# Antibody swaps against an HPF/RaiA family ribosome-associated protein

The target is an HPF/RaiA family ribosome-associated protein from Mycoplasmoides, possibly one domain of it.

Target sequence: MTNLNLQIRWKNMDKDVLAEEYFYNKITKLLDFNFVNVDEKFKAEITYYAKSNKYKSSLSFAIKGRPDVHAKSNEYSNLQHSINELVEKTLDQLRRIKTQFKNN

Starting antibody Fv, with VH and VL each numbered sequentially from its first residue: VH: EVQLQQSGPDLVKPGASVKISCKTSGYTFTNYIMHWVKQSHGKSLEWIGGISPDLDYASYNQKFKDKATMTVDKSSSTGYMELRSLTSEDSAVYYCTRGDLKKRSGGDLSYWGQGTLVTVSS VL: DIQMTQTTSSLSASLGDRVTITCSASQGIDNYLNWYQQKPDGTVKLLIYYASRLQSGVPSRFSGSGSGTDYSLTISNLEPEDIATYYCQQSDSLPLTFGGGTKLEIK

Here is the predicted structure of the unmutated complex.
Amino acid sequence: MTNLNLQIRWKNMDKDVLAEEYFYNKITKLLDFNFVNVDEKFKAEITYYAKSNKYKSSLSFAIKGRPDVHAKSNEYSNLQHSINELVEKTLDQLRRIKTQFKNN
Amino acid sequence: EVQLQQSGPDLVKPGASVKISCKTSGYTFTNYIMHWVKQSHGKSLEWIGGISPDLDYASYNQKFKDKATMTVDKSSSTGYMELRSLTSEDSAVYYCTRGDLKKRSGGDLSYWGQGTLVTVSS
Amino acid sequence: DIQMTQTTSSLSASLGDRVTITCSASQGIDNYLNWYQQKPDGTVKLLIYYASRLQSGVPSRFSGSGSGTDYSLTISNLEPEDIATYYCQQSDSLPLTFGGGTKLEIK
């Protein structure tokens, strides 16, 4: 297991220990990009909306020599779906950054 | 009523495998985590792992990652735990139990099965 | 891993007594502390979750308190049905871990 520094803030809900481990494991893919450093602080927030029974997640972290990455999911009734979308949106941003680097 | 009904006791030989079932009723199976817990001879309780049908994800205590495999069958609302390469150290009572997700940590074990005694002949 | 310690392994008390069982964690667990009752027949029941919240269907004579690393379960007005072993358990992080148990006997 990598030593990622992940901080999750649980808003309007209690922590979910399996979801926390799931999230941690999913973001290890971000380290496939050489401009993402394991020593960076990965700040996440998971928000529960009681009226709609939905979840939203977000992630922020610094990358080498570029503005910070910020991503957020849409609202989903399934927390896994929120986390999966967040990670895919984050990966999409990183792929775009990688392409921009190659072009200049 | 919430119920977790486990399969009956097993007497098995060293080196064999056993698969314990945990059939649930009285709640929506996919809204909760199913955990498995070991208790040797009225001793301390040990968490084996937890499986979330909704996350399609299983987490194992490092001590049991090479011993236990947890699976679920959503259509029958039933969880399973297989123990492999049995030794006398695996003789214990095994419990399935429900971890509540919404507004809880998922690690508070709200309802328990009756336990399944596994005895490994030495 | 977070170690959970119940220093008292067995305890004797009289019917009607107020009994307190203690539990400590090797690090802070932010009130993610649960209490379980295991009857002699092996039946296990959640009593208290999140340090002090009473599980549905549990008699109000059970209560929990504490914070940080130090937690306790209190049984007021002890009844014969309370003969059991009591376990604390942390749910702050994986792996989930249990105390060694405190066996309660009525003298």
């Amino acid at each position: 297991m990598t030593n990622l520094n992940l901080q999750i803030r649980w808003k309007n809900m209690d922590k979910d220990v399996l979801a926390e481990e799931y999230f941690y494991n999913k973001i290890t893919k971000l380290l496939d990009f050489n401009f993402v450093n394991v020593d960076e602080k990965f700040k996440a927030e998971i928000t529960y909306y009681a009226k709609s029974n939905k979840y939203k997640s977000s992630l922020s972290f610094a990358i080498k020599g570029r503005p910070d990455v910020h991503a957020k999911s849409n609202e989903y009734s399934n927390l896994q779906h929120s986390i999966n979308e967040l990670v895919e949106k984050t990966l999409d941003q990183l792929r775009r950054i990688k392409t921009q680097f190659k072009n200049n | 009523e919430v119920q977790l009904q486990q399969s009956g006791p097993d007497l098995v030989k060293p080196g064999a495998s056993v698969k314990i079932s945990c059939k649930t009723s009285g709640y929506t199976f996919t809204n909760y985590i199913m955990h498995w817990v070991k208790q040797s001879h009225g001793k301390s309780l040990e968490w084996i792992g937890g499986i979330s049908p909704d996350l399609d994800y299983a987490s194992y205590n490092q001590k049991f990652k090479d011993k236990a495999t947890m699976t679920v069958d959503k259509s029958s609302s039933t969880g399973y735990m297989e123990l492999r390469s049995l030794t006398s150290e695996d003789s214990a009572v095994y419990y399935c139990t429900r971890g509540d997700l919404k507004k809880r940590s998922g690690g508070d074990l709200s309802y328990w099965g009756q336990g399944t005694l596994v005895t490994v002949s030495s | 891993d977070i170690q959970m310690t119940q220093t008292t392994s067995s305890l004797s008390a009289s019917l009607g007594d107020r009994v307190t069982i203690t539990c400590s964690a090797s690090q802070g667990i932010d009130n993610y502390l649960n209490w379980y009752q295991q009857k002699p027949d092996g039946t296990v029941k959640l009593l208290i979750y999140y340090a002090s919240r009473l599980q549905s269907g549990v008699p109000s004579r059970f209560s929990g308190s504490g914070s940080g690393t130090d937690y306790s379960l209190t049984i007021s007005n002890l009844e014969p049905e309370d003969i059991a072993t009591y376990y604390c358990q942390q749910s702050d992080s994986l792996p989930l871990t249990f105390g060694g148990g405190t066996k309660l006997e009525i003298k």

The structures here are computed, and so are the verdicts on binding, which rest on interface scores from those predicted structures; nothing has been measured.

## Trial 1: VL L94M

This trial makes one swap in CDR-L3, L94M. It is predicted to be neutral, so the parent stays as it is. In the parent, VL L94 sits against V17, L18 and E21 of the target. M94 keeps V17 and L18 but loses E21, while VH L101 and K103 pick up contacts with Y55, L79 and Y48. Leucine and methionine are both nonpolar and similar in size, which probably explains the small effect.

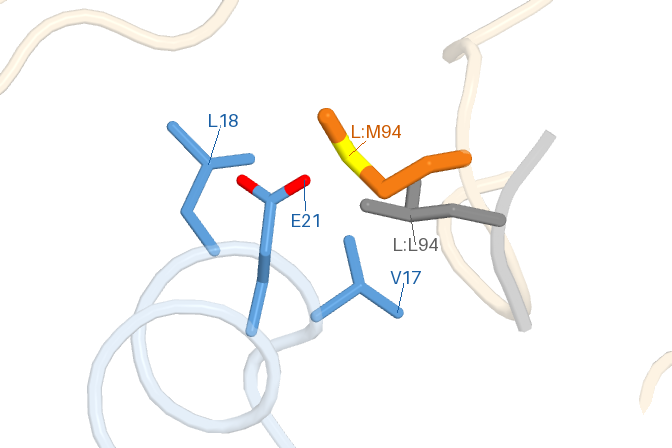
Close-up of VL L94M with target residues V17, L18 and E21; the old side chain is gray, the new one orange and the target blue. Dashes in these pictures mark polar contacts in a single prediction; the text counts only contacts that most of the models share.

## Trial 2: VH S52G + VH S59D + VL S93N

Two swaps in CDR-H2 and one in CDR-L3 are made together. Predicted binding is far weaker, and the parent is kept. Before the change, VH S59 hydrogen-bonds to target E21, while VH S52 and VL S93 only graze L18 and V17. The new complex is not placed with confidence, so there are no new contacts to compare. One likely contributor is D59, which would bring a negative charge toward the negative E21, but the trial cannot separate the three swaps.

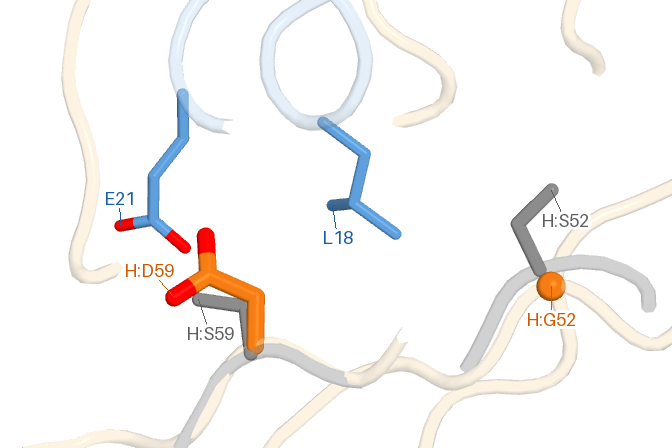
VH S59D and S52G near target L18 and E21, with the variant laid onto the earlier design's pose.

## Trial 3: VH I51V + VH K102R + VL L94F

Here a CDR-H2, a CDR-H3 and a CDR-L3 residue change at once. The combination comes out far behind the parent in the prediction and is dropped. In the parent, VH I51 lightly touches L18, VH K102 hydrogen-bonds to N53, and VL L94 rests on V17, L18 and E21. The model gives no trustworthy placement for the variant. I51V and K102R are mild changes; F94 is larger and aromatic, so it may fit poorly, though nothing here isolates it.

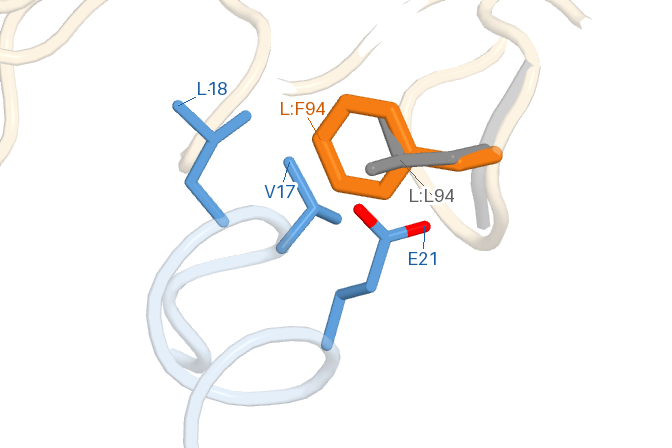
VL L94F beside target V17, L18 and E21, with the variant laid onto the earlier design's pose.

## Trial 4: VH Y57E

A single swap in CDR-H2, Y57E, is computed to be strongly unfavorable. The parent remains. VH Y57 hydrogen-bonds to target E21 and N25 and lies against E21 and Y22. With E57, the predicted complex is too uncertain to read. Because this swap stands alone, the loss belongs to it, and the likely reason is charge: glutamate would face the like-charged E21.

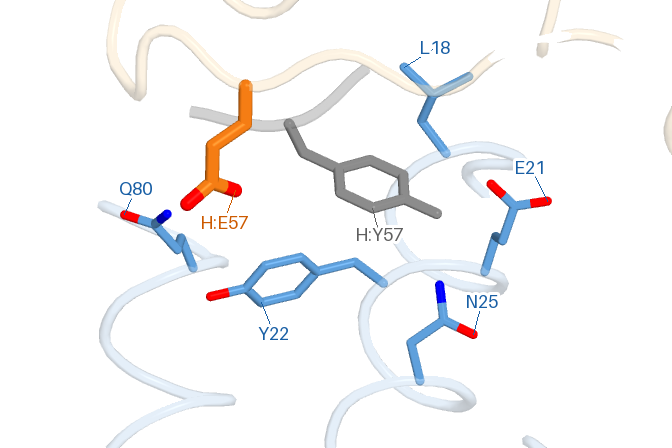
VH Y57E with target L18, E21, Y22, N25 and Q80, with the variant laid onto the earlier design's pose.

## Trial 5: VH L101F

In CDR-H3, L101F scores level with the parent, which therefore carries on unchanged. VH L101 only brushes target D16, whereas F101 lies more fully against it. The extra contact brings no predicted gain, perhaps because a nonpolar ring has little to offer a charged aspartate.

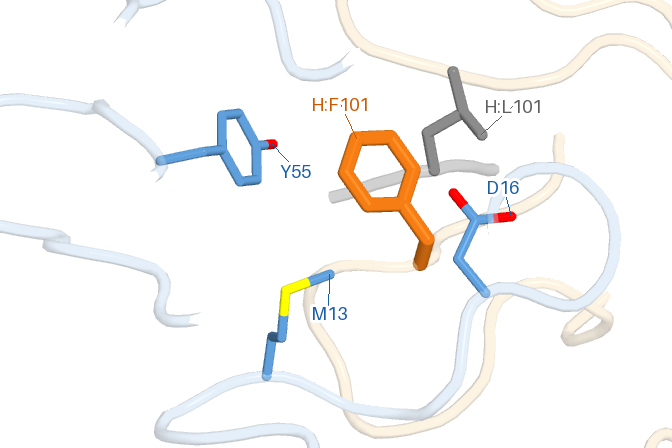
VH L101F with target M13, D16 and Y55.

## Trial 6: VH G107V

The swap is G107V, also in CDR-H3. It scores far below the parent and is not carried forward. VH G107 has no side chain beyond hydrogen and just grazes target V17. Once valine is there, the pose can no longer be trusted. Valine adds nonpolar bulk, which may not suit this spot, but the contacts cannot show how it does harm.

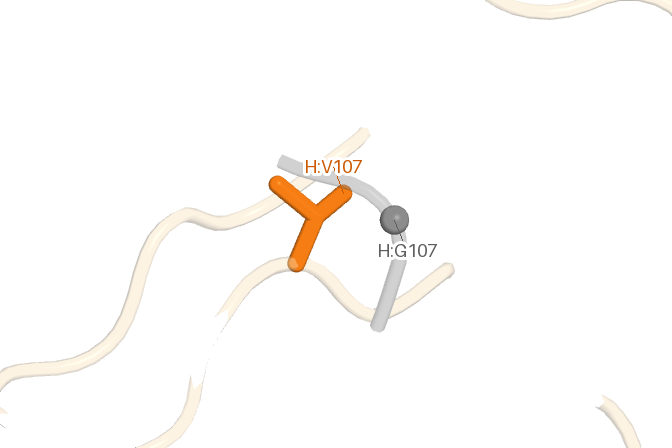
VH G107V; no target residue is close enough to be drawn.

## Trial 7: VH S105K + VL Y32W + VL D92E

These three swaps fall in CDR-H3, CDR-L1 and CDR-L3. Together they are predicted to be highly deleterious, leaving the parent in place. All three positions meet the same stretch of target. VH S105 skims D14 and K15; VL Y32 touches K15 and hydrogen-bonds to its backbone; VL D92 forms a salt bridge with K15 and a hydrogen bond through its own backbone. The variant has no reliable pose. Each new side chain is larger than the old one, so crowding around K15 is a reasonable suspicion, with no way to say which swap matters most.

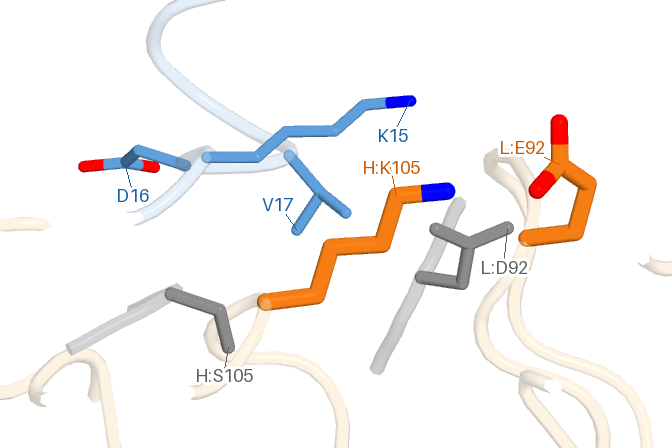
VH S105K and VL D92E with target K15, D16 and V17.

## Trial 8: VH G50Y + VL S93T + VL L94F

One CDR-H2 swap joins two neighbors in CDR-L3. Binding is again predicted to be far weaker than the parent's, so none of the three is kept. VH G50 and VL S93 make only slight contact with L18 and V17, while VL L94 covers V17, L18 and E21. The variant's arrangement is left unresolved. Tyrosine in place of glycine is a large increase in size, and F94 is bulkier too, so a poor fit is plausible, but the blame cannot be divided.

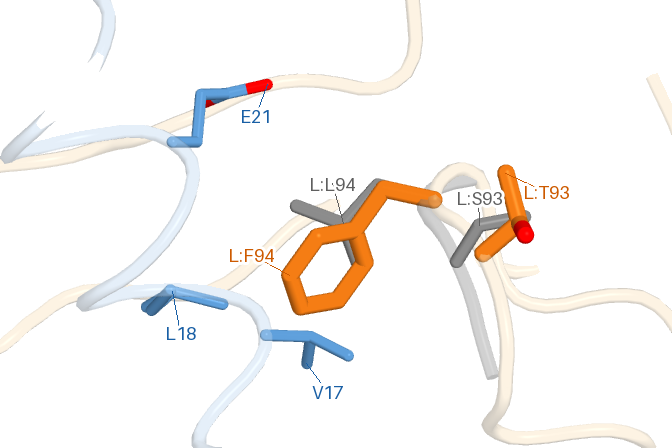
VL L94F and S93T near target V17, L18 and E21, with the variant laid onto the earlier design's pose.

## Trial 9: VH I33P

A lone CDR-H1 swap, I33P, comes out ahead in the prediction and becomes the new parent. VH I33 sits against target L18, and P33 touches it only lightly. The gain therefore comes despite a thinner contact, and the contacts do not explain it.

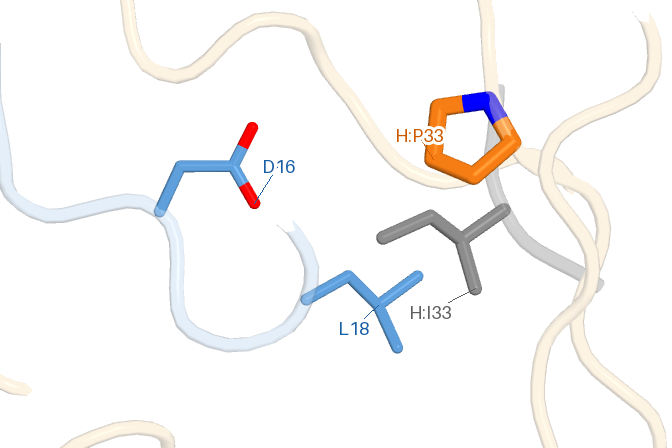
VH I33P with target D16 and L18.

## Trial 10: VH H35L + VH S52T + VH D54R

Tested on the P33 parent, this set changes one CDR-H1 and two CDR-H2 residues. Its predicted binding is weaker, and the parent holds. On paper the interface grows: L35 keeps the contact with L18, T52 reaches Q80, R54 lies against N78 and H81, and VH L101 and K102 gain backbone hydrogen bonds to Y55. More contacts do not mean a better prediction here, and these ones do not reveal the cost.

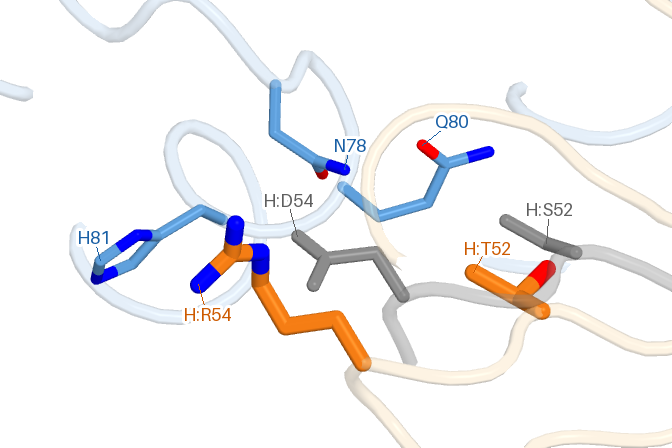
VH D54R and S52T with target N78, Q80 and H81.

## Trial 11: VH G50L + VH S52G + VL Y32F

Two CDR-H2 swaps are paired with one in CDR-L1. The set is computed to be very unfavorable and goes no further. L50 now presses on target L18, and F32 keeps the contact with K15. However, the pose shifts, and VH Y57 and S59 both lose their hydrogen bonds to E21. Bulk at position 50 may push the antibody aside, though S52G and Y32F could contribute.

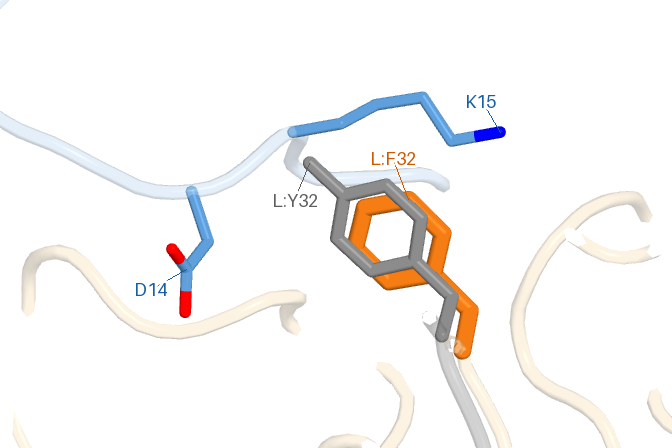
VL Y32F with target D14 and K15.

## Trial 12: VH D54L

On its own in CDR-H2, D54L makes no real difference to predicted binding, and the parent keeps D54. The aspartate only skims target N78; the leucine turns to Y55 and L79 instead. A nonpolar contact seems to replace a weak polar one at no net gain.

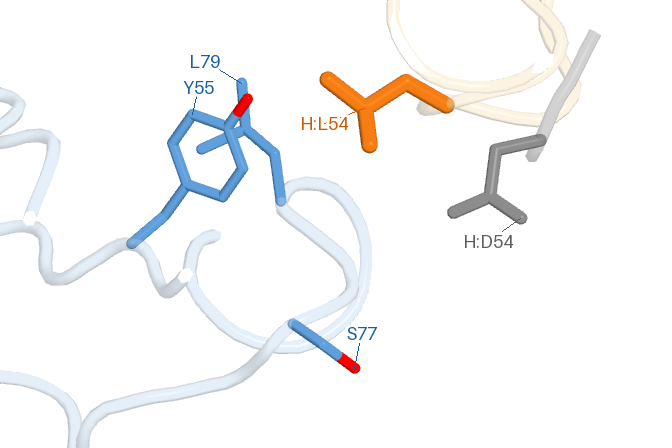
VH D54L with target Y55, S77 and L79, with the old binder laid onto the new pose.

## Trial 13: VH L101V + VH S105G + VH G107N

Three CDR-H3 swaps are made together. They are predicted to be beneficial, and all three pass into the new parent. V101 lies against target D16, and G105 gives a backbone hydrogen bond to D14. N107 hydrogen-bonds to D16 and to the backbone of V17, where G107 had no steady contact. VH K103 also gains a backbone-to-backbone hydrogen bond with D14. Asparagine's polar side chain probably suits this site, but the gain belongs to the set.

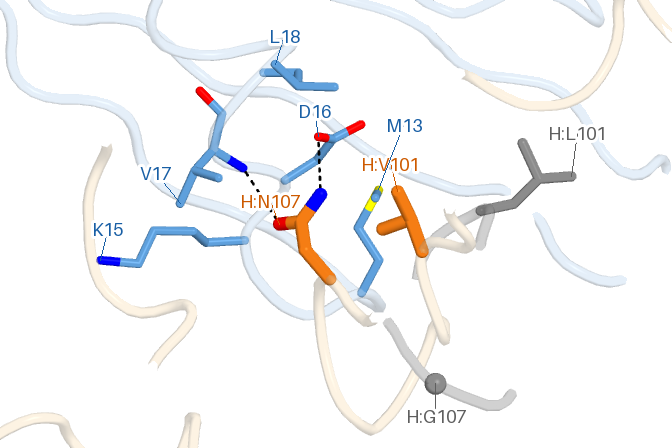
VH G107N and L101V with target M13, K15, D16, V17 and L18, with the old binder laid onto the new pose.

## Trial 14: VH Y57F + VL Y32K + VL D92P

The swaps here are in CDR-H2, CDR-L1 and CDR-L3. The result falls far below the parent in the prediction, and the parent stands. F57 still covers E21 and Y22 but cannot make tyrosine's hydrogen bond to E21. K32 loses D14 and K15, and P92 keeps its backbone hydrogen bond to K15 but not the salt bridge. Losing polar and charged partners at both ends of the interface probably hurts, in shares that remain unknown.

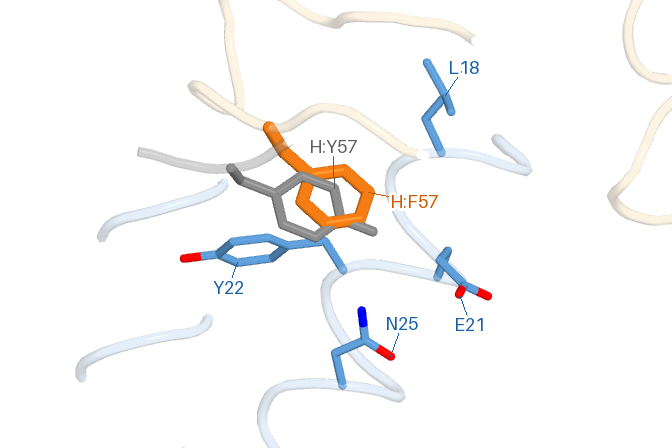
VH Y57F with target L18, E21, Y22 and N25.

## Trial 15: VH D54E + VH Y57R + VH G105A

All three swaps are in VH, two in CDR-H2 and one in CDR-H3. Predicted binding drops sharply, so the parent is retained. D54's hydrogen bond to N78 becomes mere contact, R57 touches Y22 but no longer E21, and A105 loses the backbone hydrogen bond to D14. The pose shifts as well. Arginine's positive charge might have been expected to suit E21, yet that contact disappears, and the contacts do not say which swap is responsible.

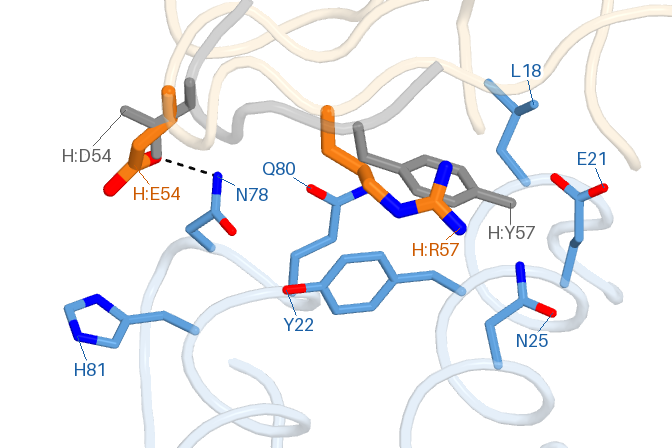
VH Y57R and D54E with target L18, E21, Y22, N25, N78, Q80 and H81.

## Trial 16: VH N107L

The swap N107L, alone in CDR-H3, is predicted to be severely deleterious, and the parent keeps its asparagine. N107's hydrogen bonds to D16 and the V17 backbone are gone. L107 instead lies against E21 and N25 in a different pose. Leucine is similar in size but nonpolar, so lost polarity is the likely reason.

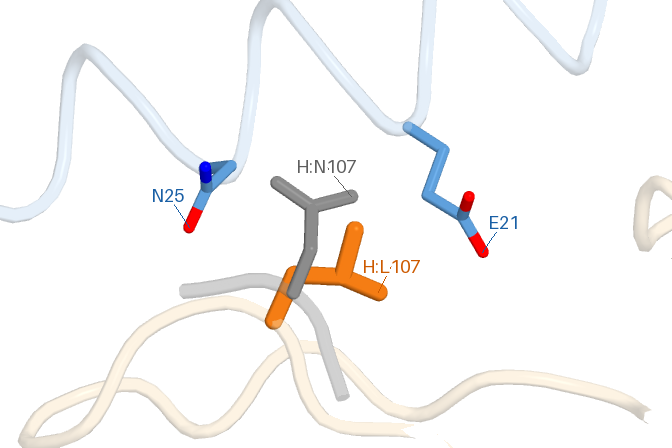
VH N107L with target E21 and N25, with the old binder laid onto the new pose.

## The final design

The best design overall is the parent from trial 13, carrying VH I33P, L101V, S105G and G107N. Its predicted binding is far stronger than the starting antibody's.

Final sequence: VH: EVQLQQSGPDLVKPGASVKISCKTSGYTFTNYPMHWVKQSHGKSLEWIGGISPDLDYASYNQKFKDKATMTVDKSSSTGYMELRSLTSEDSAVYYCTRGDVKKRGGNDLSYWGQGTLVTVSS VL: DIQMTQTTSSLSASLGDRVTITCSASQGIDNYLNWYQQKPDGTVKLLIYYASRLQSGVPSRFSGSGSGTDYSLTISNLEPEDIATYYCQQSDSLPLTFGGGTKLEIK

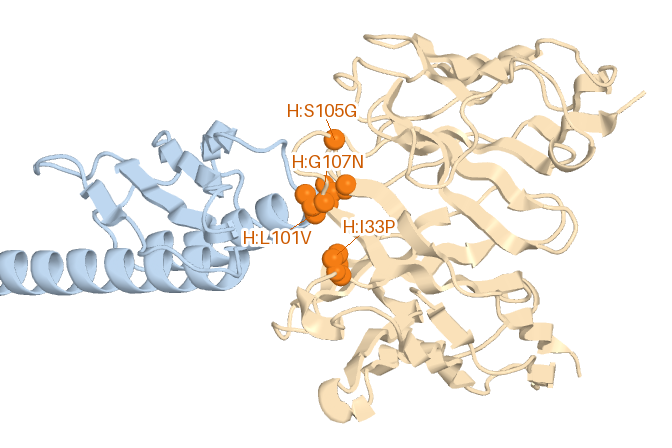
The whole final complex, with the target pale blue, the binder pale orange, and the side chains that differ from the start as orange spheres.

## What this target wants from a binder

The predictions favor a polar, aromatic residue at VH 57, where tyrosine meets E21 and Y22. Glutamate alone fails there, and phenylalanine and arginine sit in losing sets. Near E21, added negative charge is best avoided; S59D fits that view but was never tested alone.

At VH 107, asparagine is favored for its hydrogen bonds to D16 and the V17 backbone, while valine and leucine each fail alone. Small glycine at VH 105 accompanies a gain, and lysine and alanine there appear only in losing sets. VH 101 tolerates nonpolar variety.

Around K15, the safest course is to keep VL Y32 and D92, the latter for its negative charge. Every replacement lost, though always in company. At VL 94, a flexible nonpolar side chain such as leucine or methionine is suitable, and phenylalanine is doubtful.

VH 33 favors proline for reasons the contacts do not show. Glycine at VH 50 is worth keeping, since both bulky replacements belong to losing sets. VH 54 accepts leucine alone, but arginine and glutamate remain uncertain. Above all, the predictions favor well-matched polar contacts over simply more contact.